Designing a nanobody against the ADP-ribose pyrophosphatase YjhB

A tryptophan sits between a glutamine and a tyrosine on one strand of YjhB, a bacterial ADP-ribose pyrophosphatase of the NUDIX family. Our target site includes this strand, along with aliphatic and charged residues from nearby strands, helices and loops.

Target sequence: MKKELHCAGLIVVKDRQLLLAFSNNKQAWYLPGGKVDAGETAVNGLQREVAEELNIHIPLEELQWYHHISAPAFGENGLQMQQDCFIHALTQTPVPSSEIGAVKYFSLADYQKEPQQVPGVLIAFEKLREDGLVD

Starting nanobody (VHH): QVQLQESGGGLVQAGGSLRLSCAASGFTVSDYLMGWYRQAPGKEREFVAWIFSSGGTFYADSVKGRFTISRDNAKNTVYLQMNSLKPEDTAVYYCARLPGYPNGGNRYWGQGTQVTVSS

Co-folded model of the target and the binder:
């Protein structure tokens, strides 16, 4: 049986590009967000993680559930990520904090040039392309 | 069975206004992410606006400040108010219901309504 990891992820699109955050610990670009704690809803967990990672407070009512991503957890054999993704029209400038080394908006083509590509992010790009928000 | 019926399209001069309606049946519009898309001849269908279940809105850059998405929950209808119309707004406009949490489901499209903006 695969162990499962419940996560929440932030989807922000600007100029047809997806906002990603660079994890210094994992040396890869991820959707902003993280694990949903015990007793926490996915949307509350996302608000908390975005505040920690990007120094942004997003009111819960502004976070719109968009899609659920199921993917192998990056770098973890036998662990399946179950990620609830919420879309937001971000007007604040994200400021990387804590273990986040940088933020950047990516096209899929530019993301595919990165040394490491997180499976959940590729699934996010595919769904956004299907919805006409990225190329 | 889910159905979406657009209306309100037509011919309008540049600078004019139109209001599109999307009457929904088989579900409650306020339970879902609802949206408007458009498709010009020879182009791919493109995003125009979303209205979230919460009532929040999201717009394509090309229509911000000119278009307003809204809904009337009592009529189970979503609207697109289009102001300051330009010839490049000419397209077939489609209403959509996006998949919903937690079970997902299918995206549903209406039949579309033609908007033509003359110079």
């Amino acid at each position: 049986m695969k162990k499962e990891l419940h996560c929440a992820g932030l989807i922000v699109v600007k100029d047809r590009q997806l906002l990603l955050a660079f994890s210094n610990n994992k040396q890869a670009w991820y959707l902003p967000g993280g694990k949903v704690d015990a007793g926490e809803t996915a949307v509350n967990g996302l608000q908390r993680e975005v505040a920690e990672e990007l120094n942004i407070h997003i009111p819960l009512e502004e976070l719109q559930w968009y899609h659920h991503i199921s993917a192998p957890a990056f770098g973890e054999n036998g662990l399946q990520m179950q990620q609830d993704c919420f879309i937001h029209a971000l007007t604040q400038t994200p400021v990387p904090s804590s273990e986040i080394g940088a933020v950047k908006y990516f096209s899929l083509a530019d993301y595919q040039k990165e040394p490491q590509q997180v499976p959940g992010v590729l699934i996010a790009f595919e769904k956004l392309r299907e919805d006409g928000l990225v190329d | 069975q889910v159905q979406l019926q657009e209306s309100g399209g037509g011919l309008v001069q540049a600078g004019g206004s139109l209001r599109l309606s999307c009457a929904a049946s088989g579900f409650t519009v306020s339970d879902y992410l609802m949206g408007w898309y458009r498709q010009a001849p020879g182009k791919e269908r493109e995003f125009v606006a979303w209205i979230f279940s919460s009532g929040g809105t999201f717009y394509a850059d090309s229509v911000k400040g000119r278009f307003t998405i809204s809904r009337d929950n009592a009529k189970n209808t979503v609207y697109l108010q289009m102001n300051s119309l330009k010839p490049e707004d000419t397209a077939v406009y489609y209403c959509a219901r996006l998949p919903g949490y937690p079970n997902g489901g299918n995206r549903y499209w209406g039949q579309g309504t033609q908007v033509t903006v003359s110079s």

All structures and outcomes here are computed from predicted models of the binding interface, not measured. Residues are numbered sequentially along each chain, without an antibody numbering scheme. Each mutant is made from the current lead, initially the starting nanobody, which has no reliable predicted position on the target.

Problem: How does predicted binding fare with W to V at position 50 and F to L at position 58?

Solution: It improves greatly, and this mutant becomes the current lead. A defined pose emerges in which both CDR2 residues rest against target L133, with L58 also meeting target V13. Smaller aliphatic side chains may fit this hydrophobic patch better than aromatic rings, though neither replacement is tested alone.

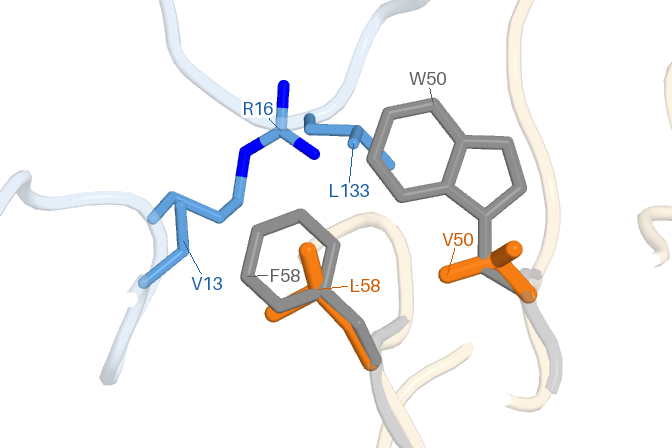
W to V at position 50 and F to L at position 58, with the old binder laid onto the new pose, showing old side chains in gray, new ones in orange and target V13, R16 and L133 in blue. The close-ups each come from a single predicted structure, whose polar contacts are dashed; the text counts only contacts that most of the models share.

Problem: Suppose we introduce Y to R at position 101 and N to E at position 106. What happens to binding?

Solution: It is predicted to improve, and both replacements carry forward. In CDR3, residue 101 only grazes target W65 before and after, and residue 106 has no lasting partner. Binder Y32 gains a backbone hydrogen bond to target Q64, so the benefit may be indirect.

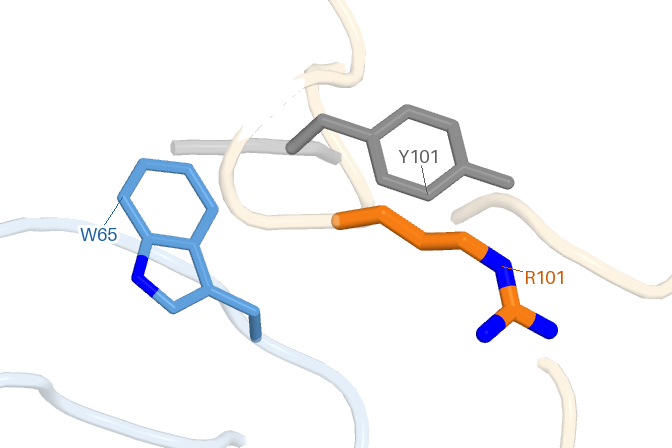
Y to R at position 101, beside target W65.

Problem: Would a mutant with F to Y at position 52 and R to N at position 107 improve our hit?

Solution: No, it is a lateral change in the predictions, and the current lead stays. Either ring at 52 lies against target I87, H88 and A89. N107 gives up a salt bridge to target D131 but also removes a positive charge near target K127, and these effects may offset each other.

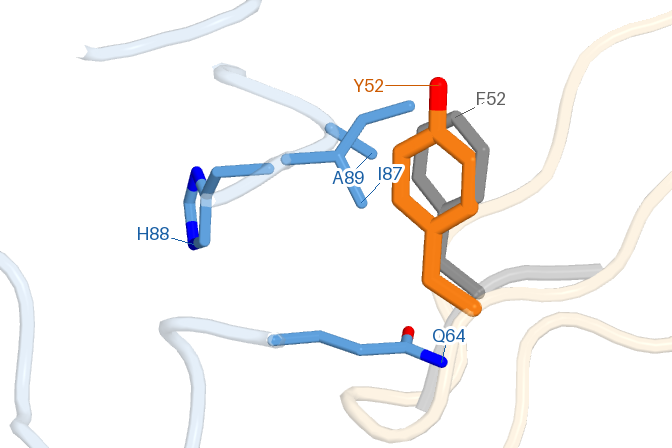
F to Y at position 52, with target I87, H88 and A89.

Problem: Do R to W at position 101 and R to L at position 107 give better predicted affinity than the current lead has?

Solution: No, far poorer. The mutant has no dependable pose. It removes the arginines that brush target W65 and pair with target D131, and hydrophobic substitutes may suit this loop poorly, but their separate effects are unknown.

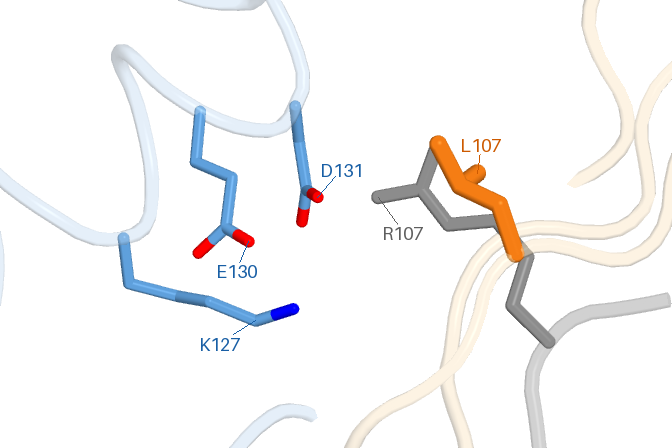
R to L at position 107, with target K127, E130 and D131.

Problem: Does predicted binding survive Y to R at position 32 and Y to R at position 59 intact?

Solution: Yes, about intact, though neither replacement is kept. R32 only skims target Q64, where Y32 makes a backbone hydrogen bond, and residue 59 has no steady contact either way. Neither tyrosine appears essential.

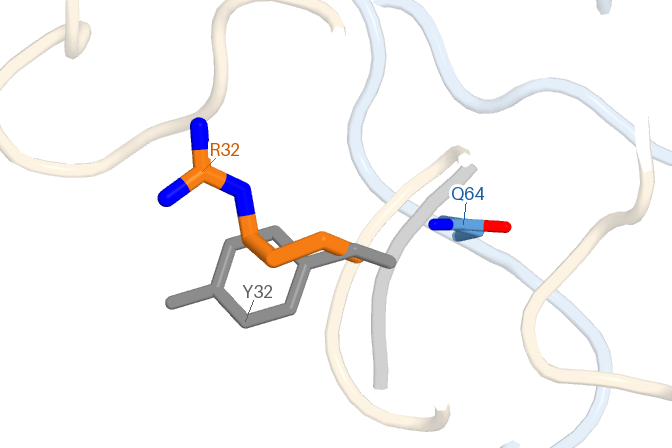
Y to R at position 32, near target Q64.

Problem: Suppose G to E at position 100 and P to A at position 102 are introduced. How does binding respond?

Solution: It is expected to weaken, so the current lead stands. Residue 100 remains marginal to target W65, while A102 loses most of proline's contact with that ring. The bond from binder Y32 to target Q64 also goes. Lost packing or an altered loop shape could be responsible.

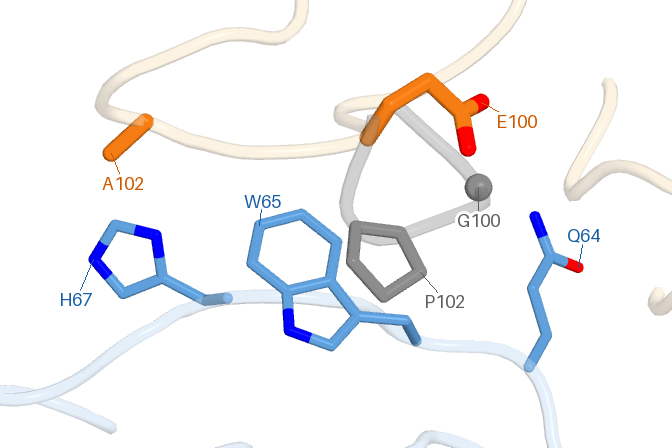
G to E at position 100 and P to A at position 102, around target W65.

Problem: Would adopting L to A at position 33 and R to Y at position 101 improve our hit?

Solution: No, it is a large predicted setback, and the binder can no longer be placed reliably. In the current lead, L33 of CDR1 leans on target Y66, while R101 hardly reaches target W65. Alanine may be too short to supply leucine's packing, although that effect is not isolated.

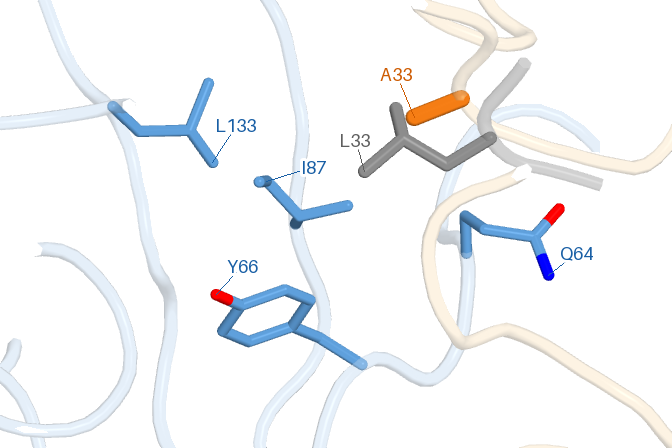
L to A at position 33, with target Q64, Y66 and I87.

Problem: Do V to W at position 50 and R to Y at position 101 raise modelled affinity?

Solution: No, it falls sharply. Y101 stays at the fringe of target W65, while W50 reaches beyond target L133 to Y66, I87 and D131. The pose shifts: binder L33 and F52 gain contact with target Q64, but binder Y32, L33 and S54 lose their links to target Q64, Y66 and E62, respectively. The bulky ring may gain its contacts by displacing its neighbours.

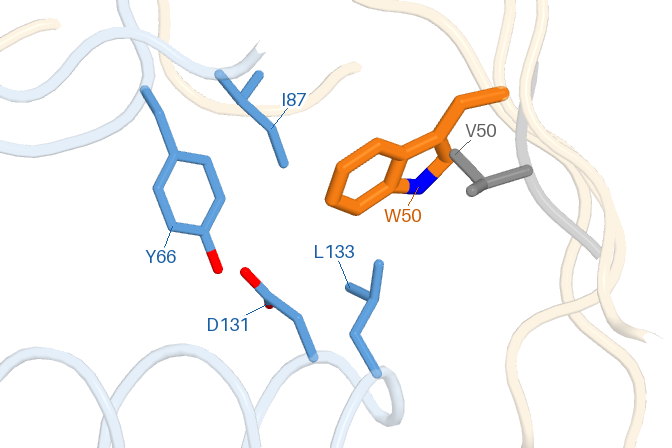
V to W at position 50, among target Y66, I87, D131 and L133.

Problem: Does predicted binding survive L to I at position 58 and R to Y at position 101 intact?

Solution: No, it weakens. I58 still meets target V13 and L133, Y101 sits more closely on target W65, and binder L33 adds contact with target Q64. These contacts do not explain the loss.

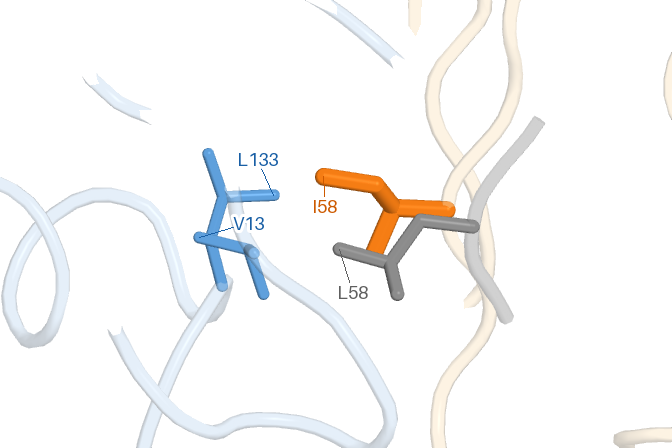
L to I at position 58, beside target V13 and L133.

Problem: Suppose the binder receives S to G at position 53 and L to F at position 98. What happens?

Solution: Predicted binding improves, making this the current lead. G53 loses serine's side-chain hydrogen bond to target Q64 but keeps the backbone one. F98 retains contact with target D131 and adds target Y66. Elsewhere, binder L33 reaches target I87, and binder D61 approaches the similarly charged target D135. Fuller hydrophobic packing may outweigh the polar costs, though the credit belongs to the pair.

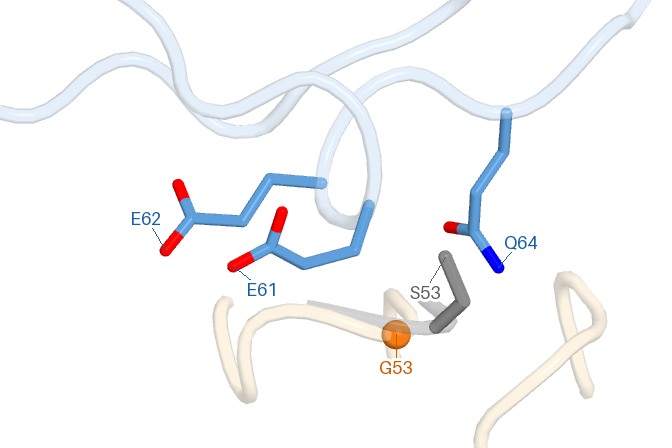
S to G at position 53, near target E62 and Q64.

Problem: Would swapping the current lead for a mutant with Y to Q at position 32 and F to K at position 98 help?

Solution: No, the predicted setback is large. Q32 preserves the backbone bond to target Q64. K98 still contacts target Y66 and D131 and even hydrogen-bonds to the Y66 backbone, but it brings positive charge close to target K127. That repulsion and the missing ring are plausible costs.

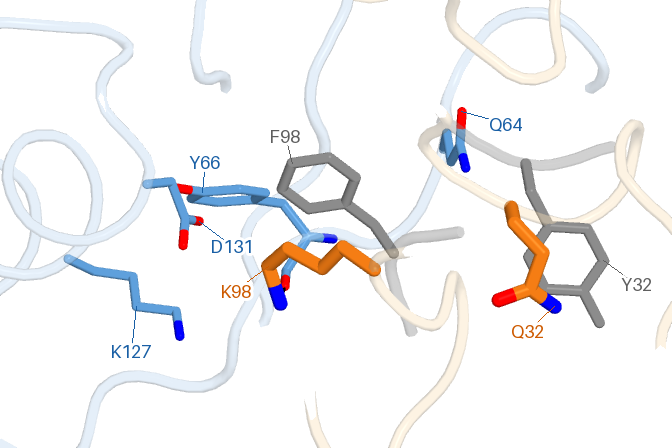
F to K at position 98 and Y to Q at position 32, with target Q64, Y66, K127 and D131.

Problem: Do L to H at position 33 and R to M at position 101 give better computed affinity?

Solution: No, poorer. H33 keeps target I87, trades target Y66 for Q64 and hydrogen-bonds to the backbone of target W65. M101 settles against target W65 and F86. Meanwhile, binder Y32, F52 and P102 lose their links to target Q64, H88 and W65, respectively, which may cost more than the new contacts supply.

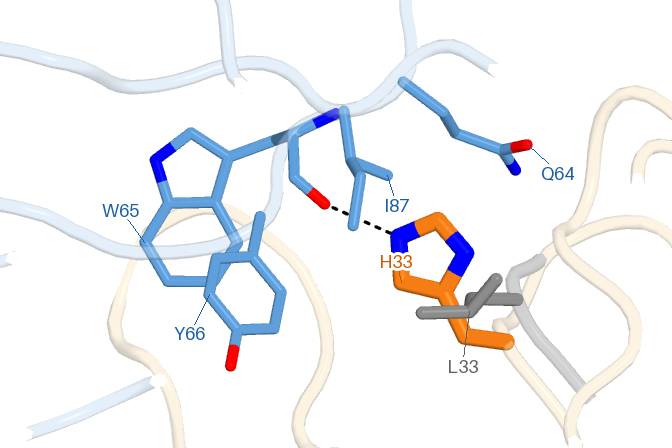
L to H at position 33, with target Q64, W65, Y66 and I87.

Problem: Does modelled binding hold up under L to A at position 33 and R to E at position 101?

Solution: No, it weakens greatly. A33 leaves target Y66 and I87 and merely brushes Q64, while E101, like arginine, scarcely meets target W65. Binder Y32 also loses its bond to target Q64, and binder F52 leaves target H88. Lost leucine packing is again a candidate, but so is the charge reversal.

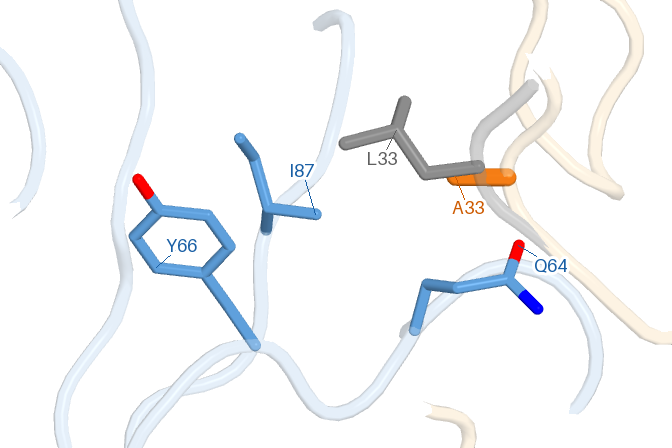
L to A at position 33, beside target Q64, Y66 and I87.

Problem: Suppose we make G to I at position 56 and G to N at position 100. What becomes of binding?

Solution: It is predicted to weaken. I56 builds a faint contact with target A89 into packing against A89 and T91, and N100 lightly touches target Q64 and W65. Binder P99 gains target W65, but binder Y32, S54 and L58 lose their links to target Q64, E62 and L133. One or both glycines may help the loops sit properly.

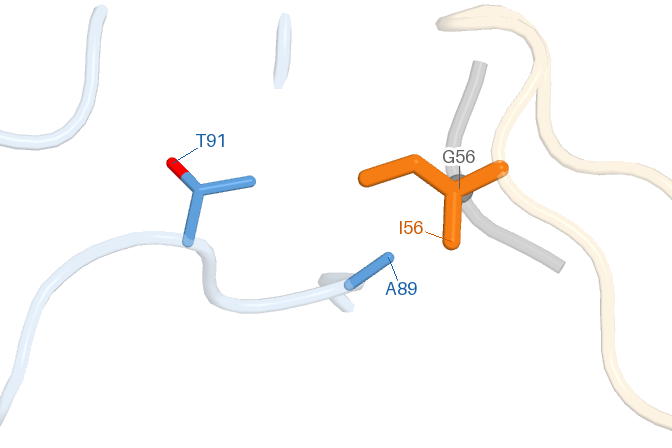
G to I at position 56, next to target A89 and T91.

Problem: Would taking S to N at position 30 and L to F at position 33 improve our hit?

Solution: No, it is a predicted setback. Residue 30 remains peripheral to target Q64. F33 keeps leucine's partners, target Y66 and I87, but binder F98 loses Y66 and binder F52 loses target H88. The larger side chain may crowd those rings.

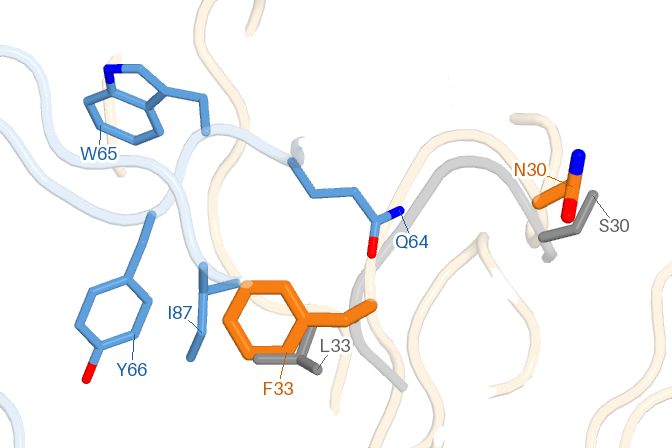
L to F at position 33 and S to N at position 30, with target Q64, Y66 and I87.

Problem: Do F to G at position 98 and R to G at position 107 give better predicted affinity?

Solution: No, much poorer, with no trustworthy pose. Glycines can provide neither the packing against target Y66 and D131 nor the salt bridge to D131, and they may also loosen CDR3.

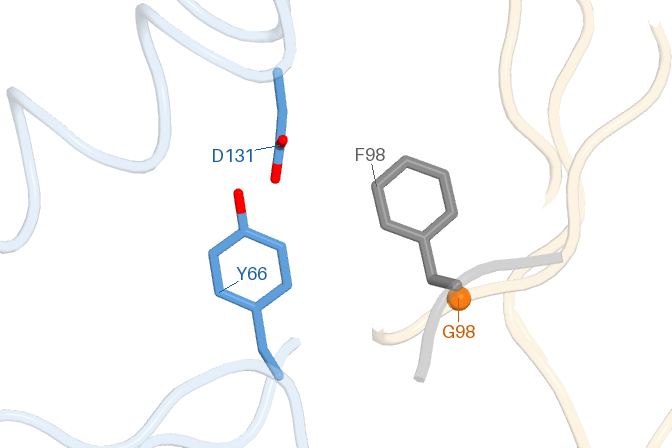
F to G at position 98, with the mutant laid onto the earlier design's pose beside target Y66 and D131.

Problem: Does predicted binding survive L to F at position 58 and P to Y at position 102 intact?

Solution: No, it weakens severely. F58 retains target V13 and L133, but Y102 abandons proline's contact with target W65. Binder R101 moves against W65 and forms a salt bridge with target D84 without rescuing the mutant. A rearranged CDR3 or excess bulk at 58 could explain the drop.

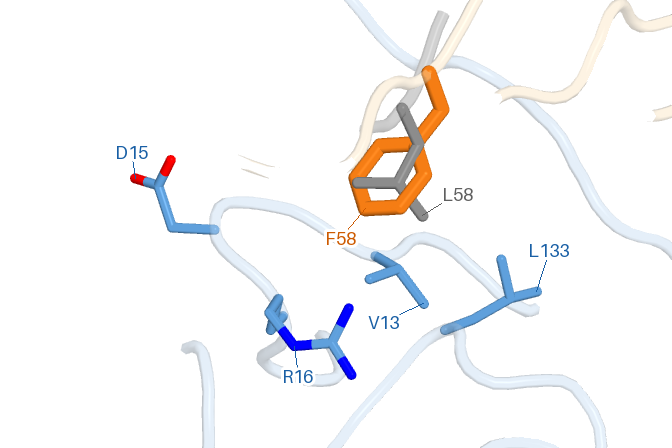
L to F at position 58, near target V13 and L133.

The best design overall carries W to V at position 50, S to G at position 53, F to L at position 58, L to F at position 98, Y to R at position 101 and N to E at position 106. Its interface is confidently modelled, and its predicted binding is far better than the starting nanobody's.

Final sequence: QVQLQESGGGLVQAGGSLRLSCAASGFTVSDYLMGWYRQAPGKEREFVAVIFGSGGTLYADSVKGRFTISRDNAKNTVYLQMNSLKPEDTAVYYCARFPGRPNGGERYWGQGTQVTVSS

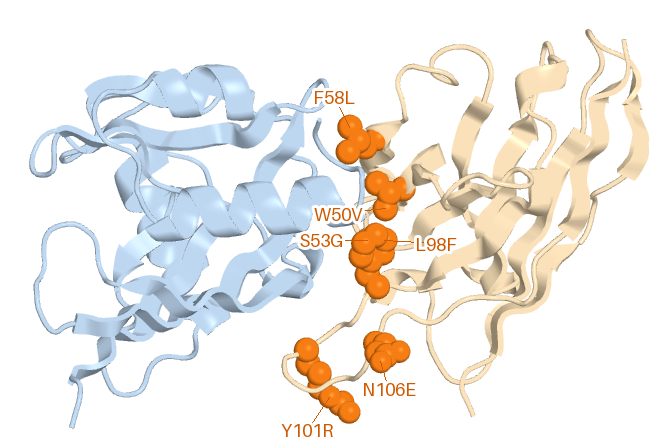
The final complex, with the target in pale blue, the binder in pale orange and side chains that differ from the start as orange spheres.

The predictions favor a closely fitted hydrophobic core: binder V50 and L58 at the target's V13 and L133 patch, binder L33 against target Y66 and I87, and binder F98 against target Y66 and D131. An aromatic ring at binder position 52 covers target I87 to A89, and binder P102 rests on target W65.

Around this core, binder D31, Y32 and G53 make backbone hydrogen bonds to target Q64. Binder R107 pairs with target D131, although asparagine is tolerated there in one mutant. The framework adds contacts that no mutant tests: Y37 with target D131, F47 with target G132 and L133, and K64 in a salt bridge with target D15.

Because the replacements come in pairs, preferences at single positions remain inferences. With that caution, the predictions favor keeping the binder's R101, P102 and glycines at 56 and 100. They also favor avoiding aromatic bulk at 50 and 58, a smaller, larger or polar residue at 33, and lysine or glycine at 98.